# Substitutions in a minibinder against aspartate 1-decarboxylase

The target, bacterial aspartate 1-decarboxylase: MTFEMLYSKIHRATITDANLNYIGSITIDEDLAKLAKLREGMKVEIVDVNNGERFSTYVILGKKRGEICVNGAAARKVAIGDVVIILAYASMNEDEINAHKPSIVLVDEKNEILEKG

The starting 92-residue minibinder: GEEEDEEEFMEEKDDILFEAYMYLKRNGKADLPEVAQAAIDRLARLFRRLFGSDLPISLSDFAGVDPSDVRAFMNAIAQRVVRYYREWRAAQ

Folding the sequences together gives this model.
Amino acid sequence: MTFEMLYSKIHRATITDANLNYIGSITIDEDLAKLAKLREGMKVEIVDVNNGERFSTYVILGKKRGEICVNGAAARKVAIGDVVIILAYASMNEDEINAHKPSIVLVDEKNEILEKG
Amino acid sequence: GEEEDEEEFMEEKDDILFEAYMYLKRNGKADLPEVAQAAIDRLARLFRRLFGSDLPISLSDFAGVDPSDVRAFMNAIAQRVVRYYREWRAAQ
Repeated sequence: MTFEMLYSKIHRATITDANLNYIGSITIDEDLAKLAKLREGMKVEIVDVNNGERFSTYVILGKKRGEICVNGAAARKVAIGDVVIILAYASMNEDEINAHKPSIVLVDEKNEILEKG
Repeated sequence: GEEEDEEEFMEEKDDILFEAYMYLKRNGKADLPEVAQAAIDRLARLFRRLFGSDLPISLSDFAGVDPSDVRAFMNAIAQRVVRYYREWRAAQ
């Protein structure tokens, strides 16, 4: 039996760009993504604190420091400057759950690391 | 309604193109012409299903785009599709 468990979270990141015309994804500073254990192609849930929208998309690793860009259809759901929570979930069996500790990354308004739990 | 069909189109377009992007990232860009053509074919079938109309986009439209940059190539397809949809929509 498996359960969907919180795998990692980037807490209160700031959207730096939104582009409707690109493939559906969220581009995340690769250094930040690595700290949050996010891999390219992983599905993440985005919760927009400013407007209450909640949607899913796919991770692409970005080269620009601090970038968090929502691309594709979901770009209509955010505005530049919005504060978001980026959540990754994983299916885990009981042994994996018992050994698991979510990766929690807190960032400032420039998406620089404040704390990693 | 129209808003539901647009939302479905935009979401499925994203899935089709992201799937193609990940395939090329994992398996190498040598397959890009075939994978891009398959993605365009899927987009055309989607457009016909939702809107009853042709999507006049072909692989040759992207001859000026560097095929070694898979992300840029897939983004070029996305841009062309969204631009055409908006123009098509405005003409309805």

The target site comprises a loop from Leu20 to Gly24, strand residues Gly41, Tyr58 and Ile60, loop residue Glu40, and a helix bearing Ala73 and Arg76. The binder faces it with helices 1 and 3.

Nothing here is measured: structures and outcomes alike are computed predictions. Each trial modifies the parent, the best design so far.

## Trial 1: L17F + Y21L

Does L17F + Y21L weaken predicted binding?

Result: Yes, it does. On binder helix 1, Leu17 and Tyr21 lie against target Ile23, and the tyrosine also touches target Ile60 and hydrogen-bonds to Glu40. The variant cannot be placed reliably, and neither substitution can be singled out.

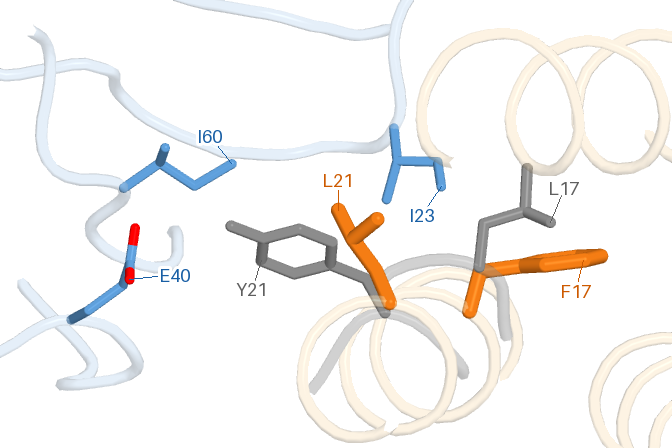
Y21L and L17F near target Ile23, Glu40 and Ile60, with old side chains gray, new ones orange and target residues blue. These views use one predicted model apiece and draw its polar contacts as dashes; only those that persist from model to model count as bonds in the text.

## Trial 2: D14A + N75L + R86I

Compare D14A + N75L + R86I with the parent: which is predicted to bind more tightly?

Result: The parent. Binder Asp14 hydrogen-bonds to the target backbone at Gly24 and Ala73, as binder Asn75 does at Ile23; binder Arg86 only grazes the target. No dependable pose emerges, but nonpolar side chains cannot make those bonds, a plausible cost.

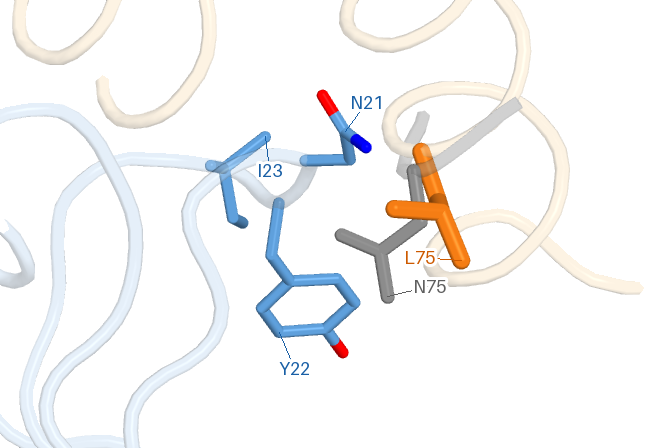
N75L near target Asn21, Tyr22 and Ile23.

## Trial 3: N75R + Q79R

How does predicted binding shift, if at all, with N75R + Q79R?

Result: It shifts downward. On binder helix 3, Asn75 and Gln79 rest against target Tyr22 and Asn21 respectively. Two long, charged arginines may fit this loop poorly, though their placement is uncertain.

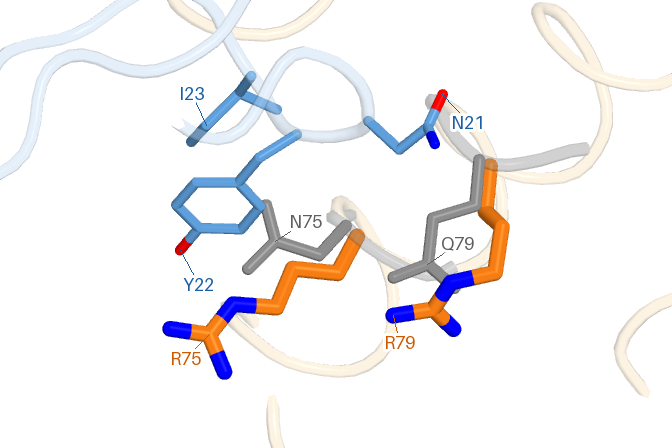
N75R and Q79R near target Asn21, Tyr22 and Ile23.

## Trial 4: D15E + Q79K + R86I

Does D15E + Q79K + R86I leave predicted binding better or worse?

Result: Better, and this becomes the parent. Binder Lys79 keeps glutamine's contact with target Asn21 and adds a hydrogen bond between their backbones, while binder Val82 gains contact with target Leu20. Binder position 15 still only brushes target Tyr58, and Ile86 makes no lasting contact. Helix 3 may sit better, but no single substitution earns the credit.

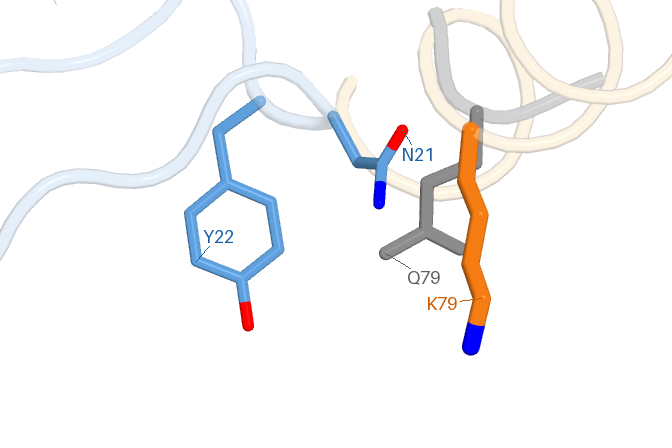
Q79K near target Asn21 and Tyr22.

## Trial 5: A78S

Does A78S weaken predicted binding?

Result: No, it strengthens it, and is carried forward. On binder helix 3, Ser78 keeps alanine's contacts with target Tyr22 and Ile23 and adds a hydrogen bond to the target's Asn21 backbone. A small hydroxyl apparently satisfies the loop without crowding it.

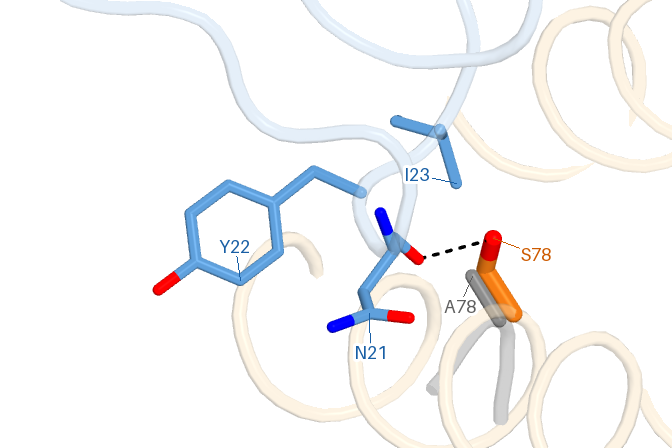
A78S near target Asn21, Tyr22 and Ile23.

## Trial 6: F18I + Y21A + K25R

Which is expected to bind more tightly, F18I + Y21A + K25R or the parent?

Result: The parent, by far. On binder helix 1, Phe18 covers target Gly41, Tyr58 and Ile60, and binder Lys25 forms a salt bridge with target Glu40. The variant has no trustworthy pose; removing two aromatic rings probably strips away much of the packing.

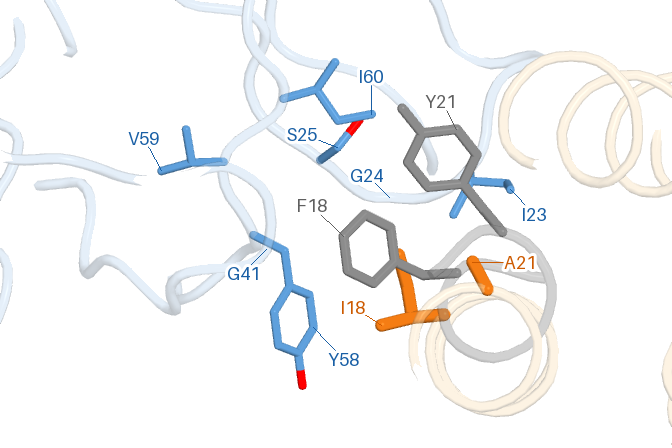
F18I and Y21A near target Ile23, Gly41, Tyr58 and Ile60.

## Trial 7: Y21S

Which way, if any, does Y21S move predicted binding?

Result: Sharply downward. Serine retains a hydroxyl but presumably cannot span target Ile23 and Ile60 or reach Glu40 as tyrosine does. No reliable pose is available to check this.

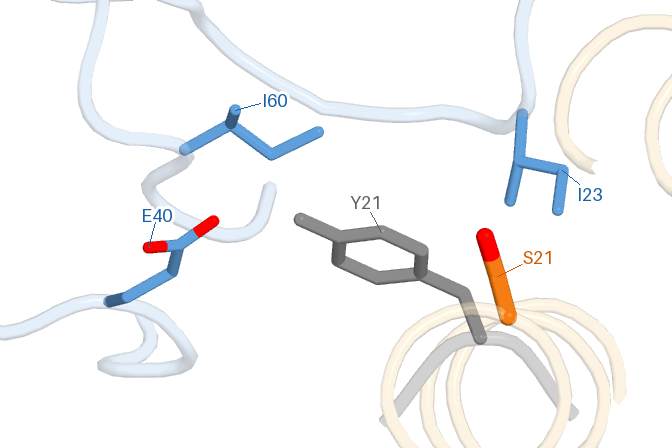
Y21S near target Ile23, Glu40 and Ile60.

## Trial 8: D14L + R71A

Is modelled binding better or worse with D14L + R71A?

Result: Worse. Binder Leu14 touches target Gly24, Thr57 and Tyr58 but lacks aspartate's bonds to the backbone. On binder helix 3, Ala71 meets target Tyr22 and Ile23, giving up arginine's bonds to target Glu40 and Leu61. The binder shifts, and its Glu6 loses a salt bridge to target Arg76. The new packing apparently cannot repay these losses.

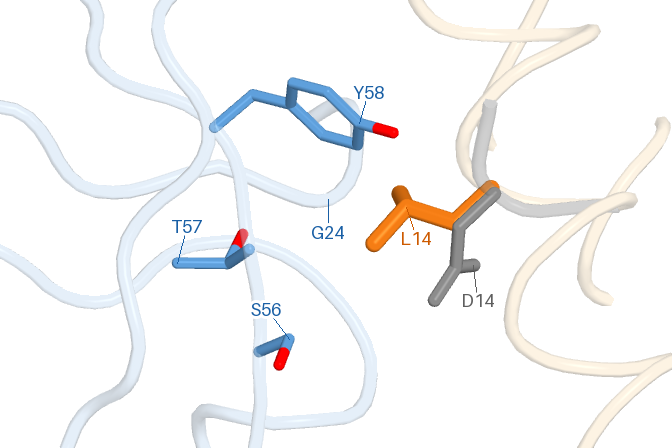
D14L near target Gly24, Thr57 and Tyr58, with the old binder laid onto the new pose.

## Trial 9: F18Y

Is F18Y expected to weaken binding?

Result: Yes, greatly. Binder Tyr18 keeps the ring's contacts and adds hydrogen bonds to the target backbone at Gly41 and Val59. Other contacts form too, but binder Glu15 loses target Tyr58, and binder Arg71 loses its salt bridge to target Glu40. This exchange does not clearly explain so large a drop.

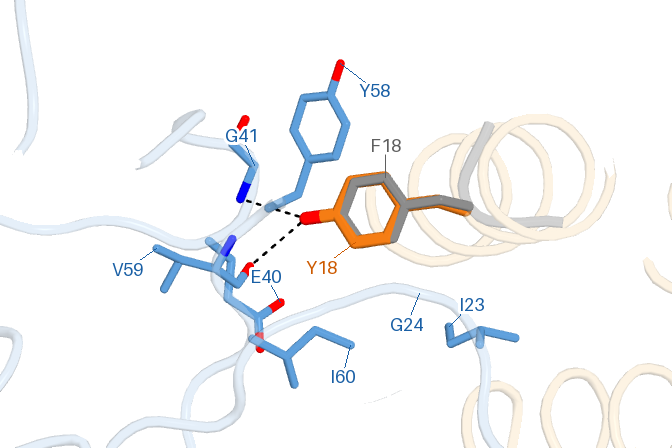
F18Y near target Gly41, Tyr58, Val59 and Ile60.

## Trial 10: E15D

Compare E15D with the parent: which has the tighter predicted binding?

Result: The parent does. Its Glu15, on helix 1, now lies against target Tyr58 and hydrogen-bonds to it. Aspartate has the same charge but hardly makes contact, suggesting that reach matters.

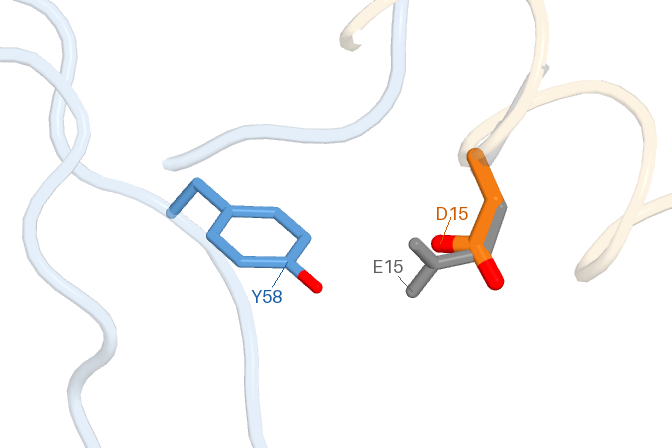
E15D near target Tyr58.

## Trial 11: L17A + K25L

Can you say how predicted binding shifts with L17A + K25L?

Result: Downward. Binder Ala17 still touches target Ile23, and binder Leu25 meets target Glu40 without lysine's salt bridge. Binder Asp14 also loses its bond to target Gly24. Both reduced nonpolar surface and lost polar contacts may contribute.

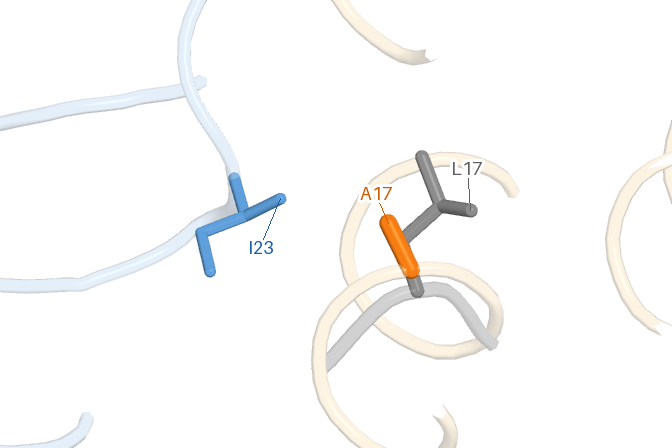
L17A near target Ile23.

## Trial 12: D14S + K79Y

Does D14S + K79Y leave computed binding better or worse?

Result: Worse. Binder Ser14 keeps the bond to target Gly24 but loses the one to Ala73, while binder Tyr79 preserves lysine's contacts with target Asn21. The missing bond may matter, though contacts also rearrange elsewhere and neither substitution is isolated.

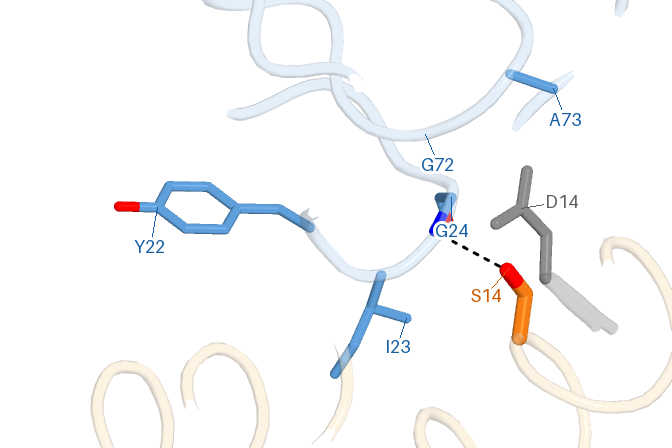
D14S near target Gly24, Gly72 and Ala73.

## Trial 13: E15F

Does E15F weaken predicted binding?

Result: Yes, severely. Phenylalanine cannot reproduce glutamate's hydrogen bond to target Tyr58, and its bulk may interfere. Without a dependable pose, this remains an inference.

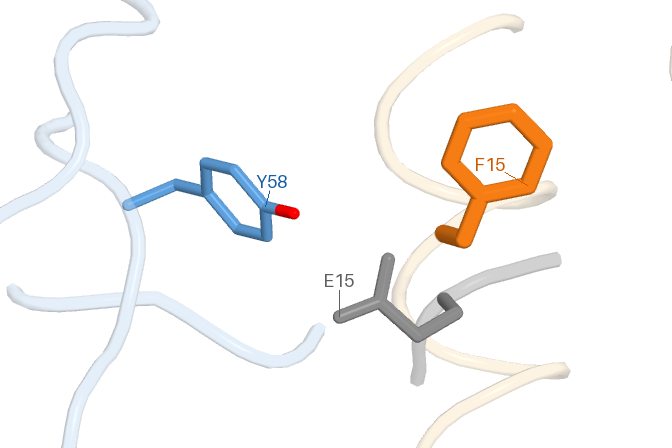
E15F near target Tyr58.

## Trial 14: F18Q + Y21W + S78V

Set F18Q + Y21W + S78V beside the parent: which is modelled to bind more tightly?

Result: The parent. Binder Gln18 bonds to the target's Gly24 backbone as binder Asp14 lets go of it, and lacks phenylalanine's contacts with target Gly41 and Ile60. Binder Trp21 and Val78 touch more residues but lose hydrogen bonds to target Glu40 and Asn21 respectively. Broader contact seems insufficient compensation.

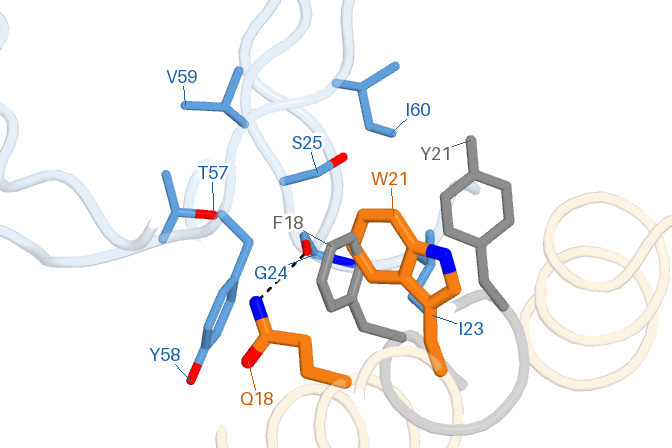
F18Q and Y21W near target Ile23, Gly24, Tyr58 and Ile60.

## Trial 15: F18N + Y21R

How, if at all, does F18N + Y21R shift expected binding?

Result: Far downward. Polar side chains replace the binder rings covering target Ile23, Tyr58 and Ile60. They probably suit this largely nonpolar patch poorly, although the variant's position is unresolved.

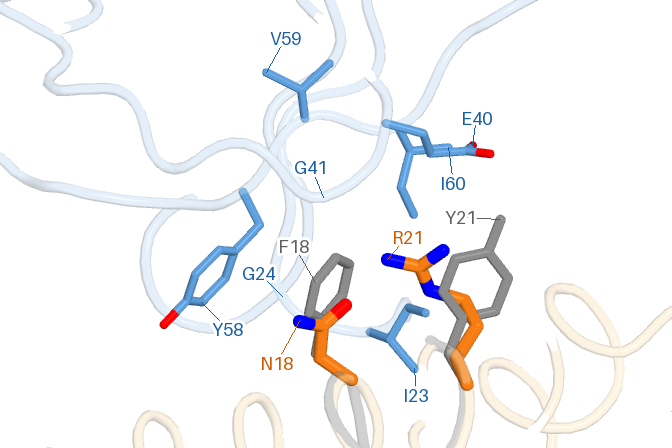
F18N and Y21R near target Ile23, Tyr58 and Ile60, with the variant laid onto the parent's pose.

## Trial 16: M10L + V35L

Is predicted binding better or worse with M10L + V35L?

Result: Better, and both are kept. Binder Leu10, like methionine, only skims target Ala73 and Arg76, and now Leu20; position 35, on binder helix 2, still has no stable target contact. Elsewhere, binder Lys13 gains a hydrogen bond to the target's Tyr22 backbone, and binder Asp14 and Met74 meet target Gly72 and Ile23 respectively. The benefit may be indirect, through how the helices settle.

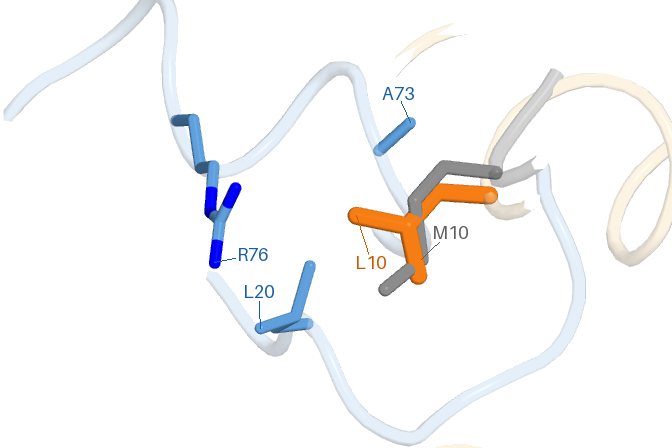
M10L near target Leu20, Ala73 and Arg76.

## Trial 17: R71L + R83Q

Does R71L + R83Q weaken predicted binding?

Result: No, it strengthens it, and both are kept. In this parent, Arg71 only rests against target Ile60. Binder Leu71 touches both Ile60 and Ile23 of the target, and binder Phe18 now reaches Ile23 too. Binder position 83 goes from no steady contact to grazing target Asn21. Leucine plausibly suits the two isoleucines, but its effect is not isolated.

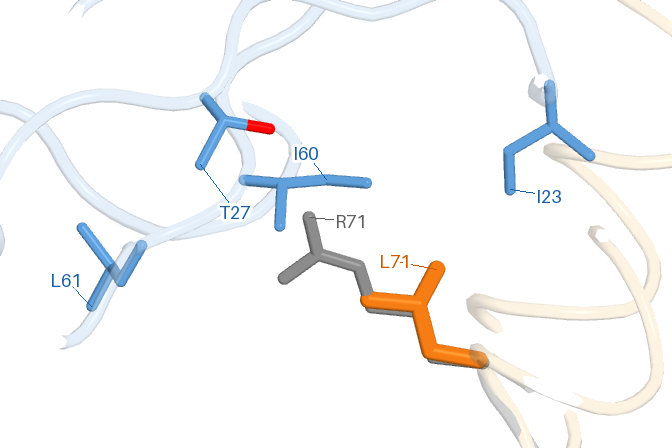
R71L near target Ile23, Thr27, Ile60 and Leu61.

## What this target wants

The best design carries M10L + D15E + V35L + R71L + A78S + Q79K + R83Q + R86I. It has a confidently modelled interface and is predicted to bind far better than the start.

Its sequence: GEEEDEEEFLEEKDEILFEAYMYLKRNGKADLPELAQAAIDRLARLFRRLFGSDLPISLSDFAGVDPSDVLAFMNAISKRVVQYYIEWRAAQ

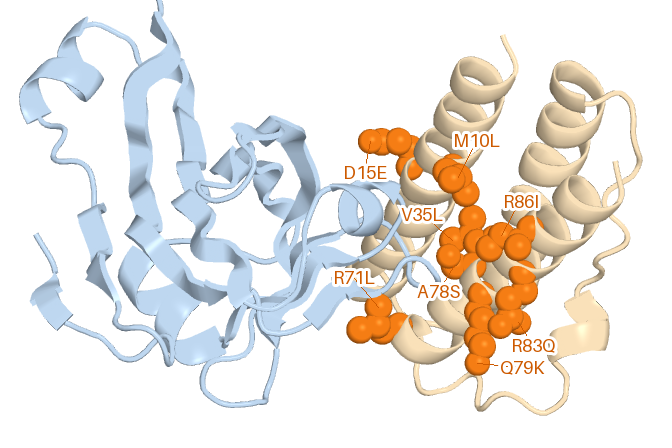
The final complex, with the target pale blue, the binder pale orange and side chains that differ from the start as orange spheres.

The predictions favor nonpolar cover over target Ile23, Tyr58 and Ile60, supplied by binder Phe18 and Tyr21 with Leu17, Leu71 and Met74. Around that patch, they favor short polar side chains that hydrogen-bond to the target backbone: binder Asp14, Asn75 and Ser78, of which only the serine is tested alone. At binder position 15, glutamate outperforms aspartate and phenylalanine, although it is not among the final design's main contacts.

The predictions argue against shrinking binder Tyr21 to serine or adding a hydroxyl to Phe18, and against combinations that replace binder Asp14, Leu17, Asn75 or Lys25. Judge each new hydrogen bond in its setting: an added hydroxyl improves predicted binding at binder position 78 and greatly weakens it at position 18.